# Changing a nanobody against an Mth938 domain protein

The target is an Mth938 domain-containing protein from Didymodactylos carnosus, possibly just one domain of it.

Target sequence: MDENADVRKKSPKINSISWGHMDVDGIGKGKDFKLYPGGASEWDWNVSNTKHTPGIQLMDVEELIRHESEYIVLSKGMKNQLEISKEVREHLENVKGSSSIKEYYIKTTEEAVEIYNKLANGNKRVGALIHSTC

The binder is a nanobody (VHH) of 116 residues, starting as: EVQLVESGGGQVETGGSLRLSCQASGSISSLLYMAWFRQRPGKEREFVATIFISDDYPTYGSSVKGRFTISRDNAKSTVYLQMNSLKPEDTAVYYCYAISRSGISWGQGTQVTVSS

The site on the target is mostly helical. One stretch carries Leu58, Met59, Glu62, Ile65 and Arg66, and another carries Glu87, Glu90, His91, Asn94 and Val95. Helical Val47 and loop residues Gln57, Glu68, Ser98 and Ser99 also belong to it.

All structures and binding effects described here come from computation, not from measurement. Residues are numbered sequentially along each chain, without an antibody numbering scheme. Each variant is made from, and compared with, the best design so far, called the template.

## Isoleucine 99 to valine

Q: The binder's Ile99, in CDR3, rests against the target's Leu58 and His91. What does changing it to valine do to the interaction?

A: It is predicted to tighten the interaction greatly, and this variant becomes the template. Val99 keeps the same partners, and the binder's Tyr57 gains contact with the target's Arg66. Losing a methylene group may let the surfaces settle together more comfortably.

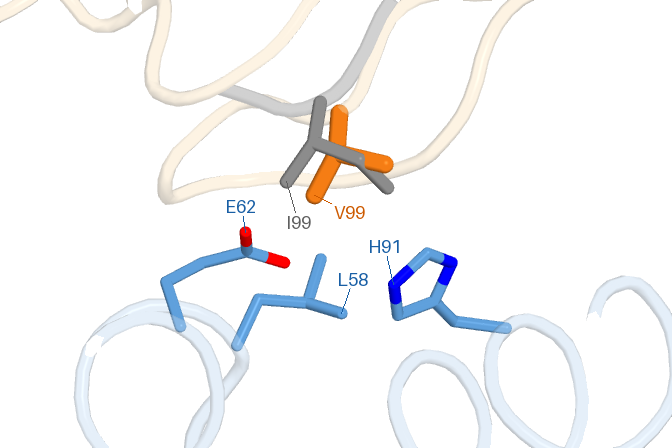
Isoleucine 99 (gray) to valine (orange), with the target's Leu58, Glu62 and His91 in blue. Here and below, any dashes link polar atoms that lie close in one sampled model; the discussion ignores those that don't recur across predictions.

## Tyrosine 97 to aspartate

Q: Tyr97, in CDR3, lies against the target's His91 and Asn94 and hydrogen-bonds to both. Is changing it to aspartate harmful or helpful?

A: Very harmful, according to the prediction, so Tyr97 stays. The variant cannot be placed reliably on the target. Aspartate is probably too short to replace the hydrogen bonds, and it has no ring to cover His91.

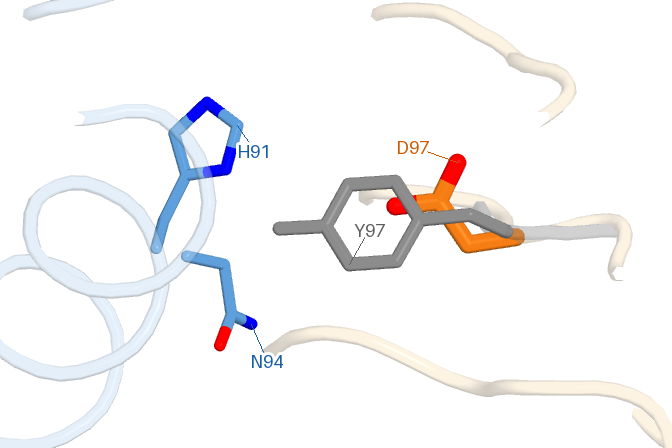
Tyrosine 97 to aspartate, laid onto the template's pose, with the target's His91 and Asn94.

## Serine 102 to glycine

Q: Ser102, in CDR3, only grazes the target's Glu87. What is the verdict on glycine here: a help, a hindrance, or neither?

A: Neither, really, in the model, and the template is unchanged. Gly102 grazes Glu87 too, which suggests that the serine hydroxyl contributes little.

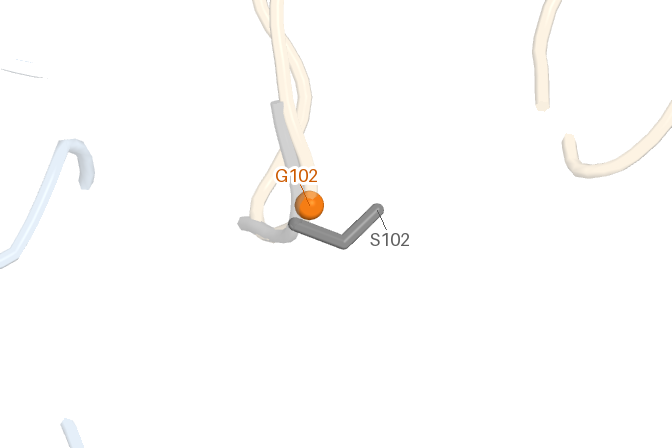
Serine 102 to glycine, with no target residue near enough to draw.

## Tyrosine 57 to phenylalanine

Q: Tyr57, in CDR2, leans on the target's Arg66 and hydrogen-bonds to its Glu68. Does the phenylalanine variant bind more tightly than the template?

A: No, predicted binding is essentially unchanged, and Tyr57 stays. Phe57 keeps the Arg66 contact but has no hydroxyl to offer Glu68. That hydrogen bond seems dispensable, perhaps because water serves the glutamate just as well.

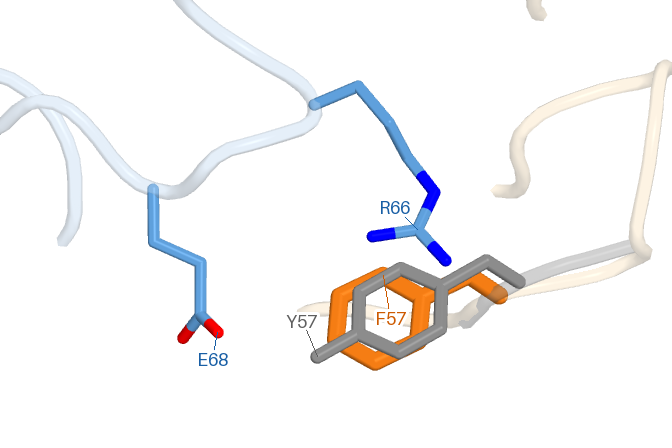
Tyrosine 57 to phenylalanine, with the target's Arg66 and Glu68.

## Valine 99 to leucine

Q: The binder's Val99 sits against the target's Leu58 and His91. What does changing it to leucine do to the interaction?

A: It loosens the modelled interaction greatly, so Val99 stays. Leu99 reaches the same residues, but the binder's Tyr57 loses contact with the target's Arg66. Leucine and isoleucine are both larger than valine and both fare much worse, so space here is probably tight.

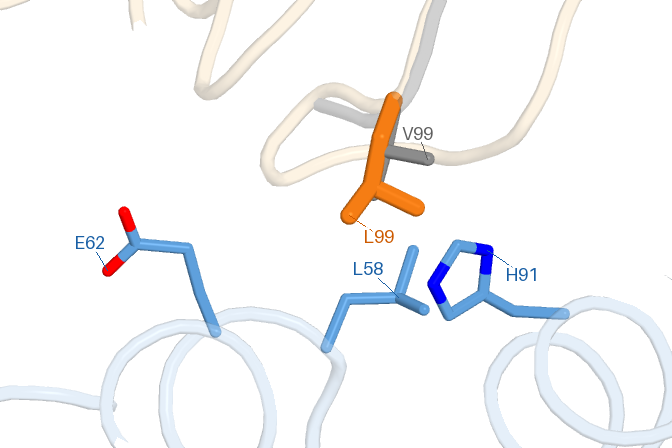
Valine 99 to leucine, with the target's Leu58, Glu62 and His91.

## Leucine 32 to isoleucine

Q: Leu32, in CDR1, nestles against the target's Leu58, Met59 and Glu62. Is changing it to isoleucine harmful or helpful?

A: Harmful, the prediction suggests, and Leu32 is kept. Ile32 has the same partners, but the binder's Tyr57 loses its hydrogen bond to the target's Glu68, and Val99 parts from the target's His91. Branching closer to the backbone may nudge the rest of the interface.

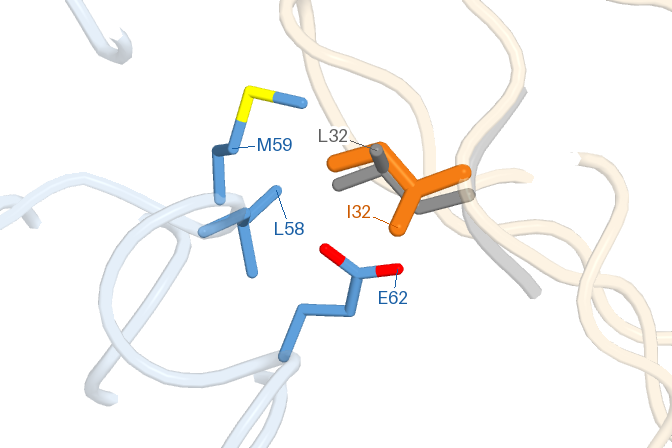
Leucine 32 to isoleucine, with the target's Leu58, Met59 and Glu62.

## Phenylalanine 52 to tryptophan

Q: Phe52, in CDR2, presses on the target's Ile65 and Arg66. Is tryptophan here a help, a hindrance, or neither?

A: A large hindrance to predicted binding, so Phe52 stays. Trp52 touches the target's Glu62 as well as Ile65 and Arg66, while the binder's Leu32 loses contact with the target's Met59. The bigger ring may fit only at its neighbour's expense.

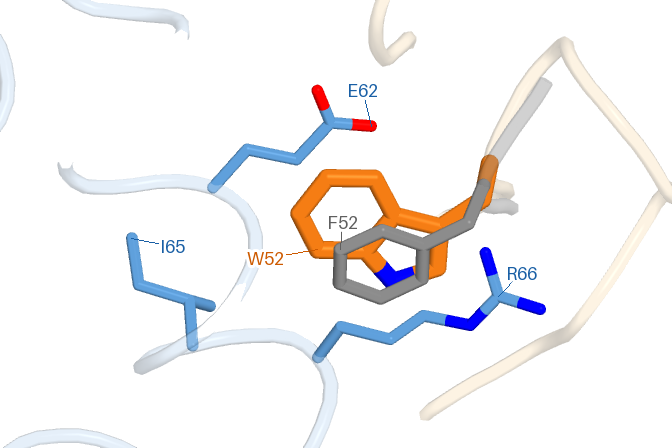
Phenylalanine 52 to tryptophan, with the target's Glu62, Ile65 and Arg66.

## Phenylalanine 52 to aspartate

Q: The binder's Phe52, with its ring on the target's Ile65 and Arg66, now changes to aspartate. Does this variant bind more tightly than the template?

A: No; computed binding is much weaker, and the change is dropped. No dependable arrangement of the complex emerges. Although aspartate could in principle pair with Arg66, it probably leaves Ile65 uncovered and may be repelled by the target's Glu62.

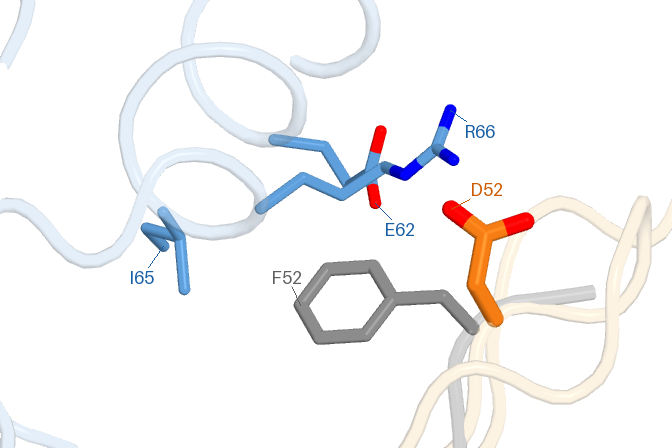
Phenylalanine 52 to aspartate, with the target's Glu62, Ile65 and Arg66.

## Tyrosine 57 to tryptophan

Q: The binder's Tyr57 meets the target's Arg66 and hydrogen-bonds to its Glu68. What does changing it to tryptophan do to the interaction?

A: Nothing notable; the interaction is predicted to hold, and the template keeps Tyr57. Trp57 rests on Arg66 without the hydrogen bond. Tyrosine, phenylalanine and tryptophan fare alike, suggesting that an aromatic face beside the arginine is enough.

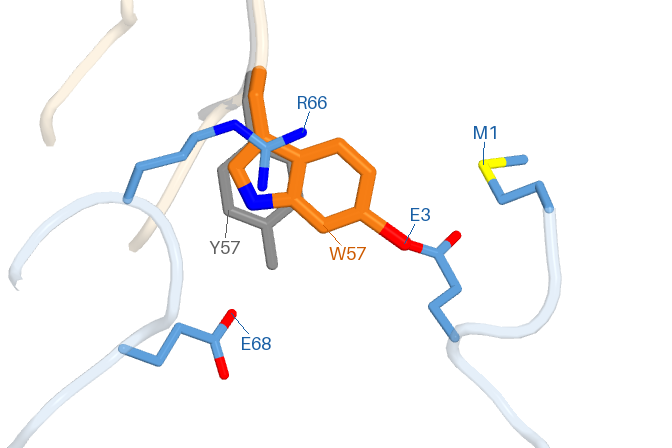
Tyrosine 57 to tryptophan, with the target's Met1, Glu3, Arg66 and Glu68.

## Phenylalanine 52 to valine

Q: The binder's Phe52 covers the target's Ile65 and Arg66. Is changing it to valine harmful or helpful?

A: Very harmful, as computed, so Phe52 remains. The model finds no trustworthy placement for this variant. Being hydrophobic does not seem sufficient here: valine is probably too short, just as tryptophan is probably too bulky.

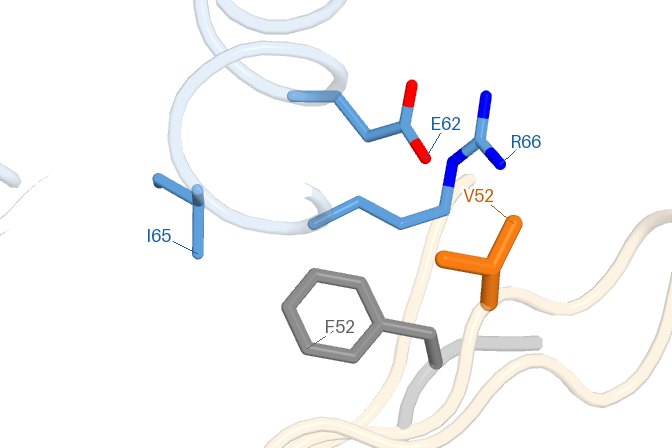
Phenylalanine 52 to valine, with the target's Glu62, Ile65 and Arg66.

## Methionine 34 to valine

Q: Met34, in CDR1, makes no lasting contact with the target. What is the verdict on valine here: a help, a hindrance, or neither?

A: A help to predicted binding, and this variant becomes the template, carrying Val34 and Val99. Val34 has no lasting target contact either, and Val99 loses its contact with the target's His91, so the contacts do not explain the gain. This position usually faces a nanobody's core and might influence how CDR1 sits.

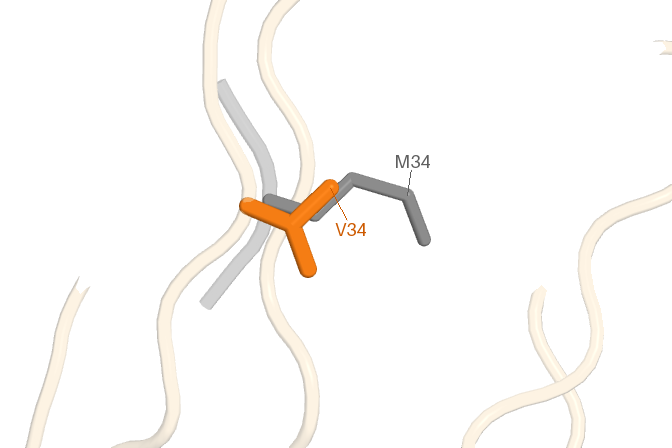
Methionine 34 to valine, with no target residue near enough to draw.

## Arginine 101 to proline

Q: Arg101, in CDR3, lies against the target's Met59. Does the proline variant bind more tightly than the template?

A: No, modelled binding is about the same, and Arg101 stays. Pro101 also touches Met59, so this contact seems to need neither a positive charge nor a long side chain.

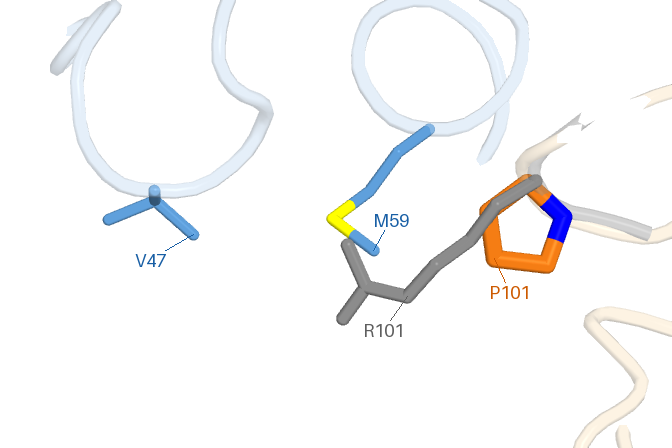
Arginine 101 to proline, with the target's Val47 and Met59.

## Tyrosine 33 to isoleucine

Q: Tyr33, in CDR1, rests on the target's His91. What does changing it to isoleucine do to the interaction?

A: It is predicted to loosen the interaction greatly, and the change is dropped. Ile33 hardly reaches His91, and the nanobody shifts on the target. In the binder's framework, Phe47 loses the target's Ser100 and Trp106 loses the target's Asn94. A side chain branched next to the backbone may fit poorly here and displace the binder.

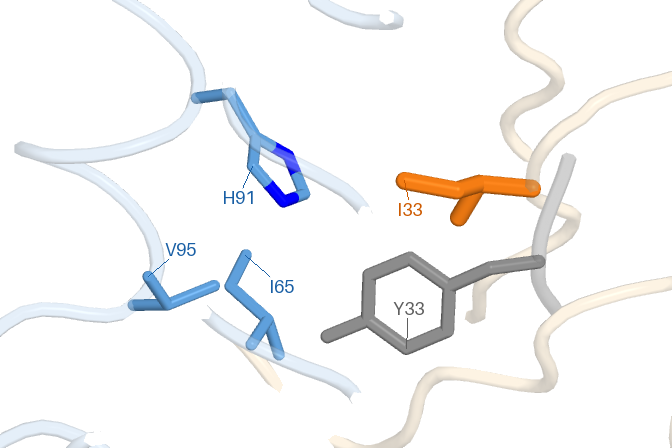
Tyrosine 33 to isoleucine, with the target's Ile65, His91 and Val95.

## Serine 102 to proline

Q: In the current template, Ser102 just brushes the target's Leu58 and Glu87. Is changing it to proline harmful or helpful?

A: Harmful, going by the prediction, so Ser102 stays. Pro102 brushes only Glu87. Since glycine is tolerated here, the cost more likely comes from proline's constraint on the backbone than from losing the serine side chain.

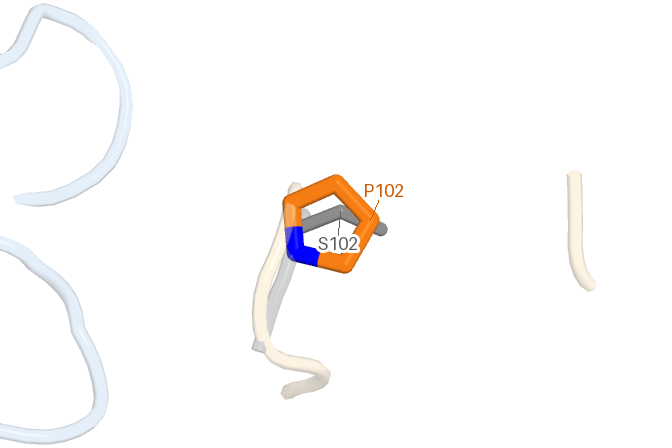
Serine 102 to proline, with no target residue near enough to draw.

## Phenylalanine 52 to aspartate, alongside Val34

Q: In the template carrying Val34, Phe52 contacts the target's Glu62, Ile65 and Arg66. Is aspartate in this setting a help, a hindrance, or neither?

A: A large hindrance in the prediction, and Phe52 is kept. Once more the variant has no reliable position on the target. The same result in both templates supports the idea that a small, charged side chain is ill suited to this patch.

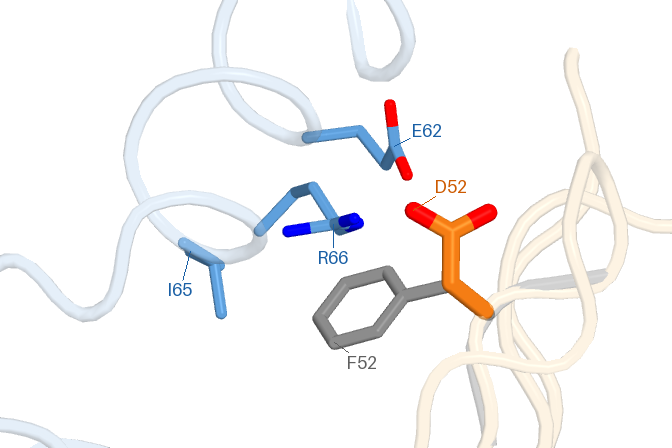
Phenylalanine 52 to aspartate, laid onto the template's pose, with the target's Glu62, Ile65 and Arg66.

## Leucine 32 to glycine

Q: The binder's Leu32 sits against the target's Leu58, Met59 and Glu62. Does the glycine variant bind more tightly than the template?

A: No; binding is expected to be much weaker, and Leu32 stays. Gly32 retains only a faint contact with Glu62. Removing the side chain probably uncovers the hydrophobic patch at Leu58 and Met59, and may make CDR1 more flexible.

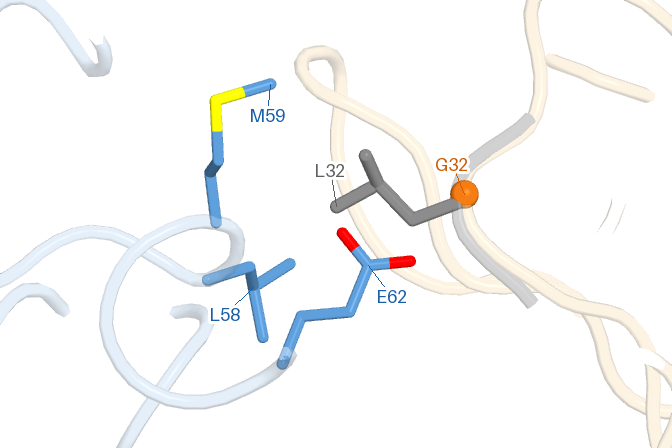
Leucine 32 to glycine, with the target's Leu58, Met59 and Glu62.

## Tyrosine 33 to alanine

Q: The binder's Tyr33 lies against the target's His91. What does changing it to alanine do to the interaction?

A: It tightens the predicted interaction, and this variant becomes the template. Ala33 touches the target's Glu62 instead of His91. The binder's Val99 also gains Glu62, and its Phe47 trades the target's Ser100 for Ser99. A methyl group may let the binder settle where tyrosine's ring is merely accommodated and isoleucine's branch gets in the way.

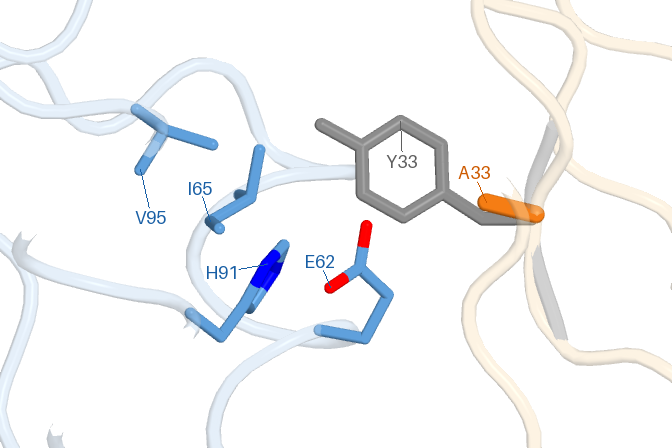
Tyrosine 33 to alanine, with the target's Glu62, Ile65, His91 and Val95.

## The resulting design

The best design combines isoleucine 99 to valine, methionine 34 to valine and tyrosine 33 to alanine. It is predicted to bind far better than the starting nanobody, and its interface is modelled with confidence.

Final sequence: EVQLVESGGGQVETGGSLRLSCQASGSISSLLAVAWFRQRPGKEREFVATIFISDDYPTYGSSVKGRFTISRDNAKSTVYLQMNSLKPEDTAVYYCYAVSRSGISWGQGTQVTVSS

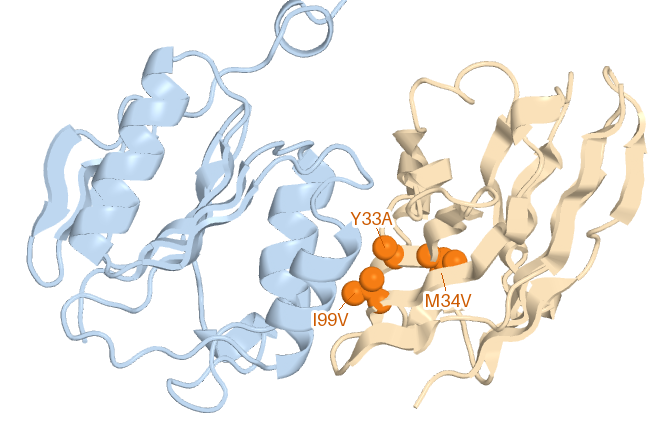
The whole final complex, with the target in pale blue, the binder in pale orange and the changed side chains as orange spheres.

## What this target wants from a binder

The predictions favor an interface carried by the binder's Leu32, Phe52, Tyr97 and Val99. Leucine at 32 suits the target's Leu58, Met59 and Glu62 better than isoleucine or glycine. Position 52 does best with a phenyl ring across the target's Glu62, Ile65 and Arg66. Tyrosine at 97 offers both a ring and hydrogen bonds to the target's His91 and Asn94, although no variant separates those roles. Compact side chains are favored at 99 and 33, valine and alanine respectively, and valine also helps at 34, seemingly indirectly.

Binder position 57 accepts any of the aromatic residues tried, 101 accepts proline, and 102 accepts glycine. The final model also has a salt bridge from Asp55 to the target's Arg66, a backbone hydrogen bond from Phe47 to the target's Ser98, Ile104 against the target's Leu58, Glu90 and His91, and Trp106 against its Asn94. No variant changes those binder residues.

The predictions disfavor aspartate at 52 or 97, tryptophan or valine at 52, leucine or isoleucine at 99, isoleucine at 32 or 33, glycine at 32, and proline at 102. Overall, they favor hydrophobic side chains closely matched in size and shape to the helical surface, even when a larger one touches more of it.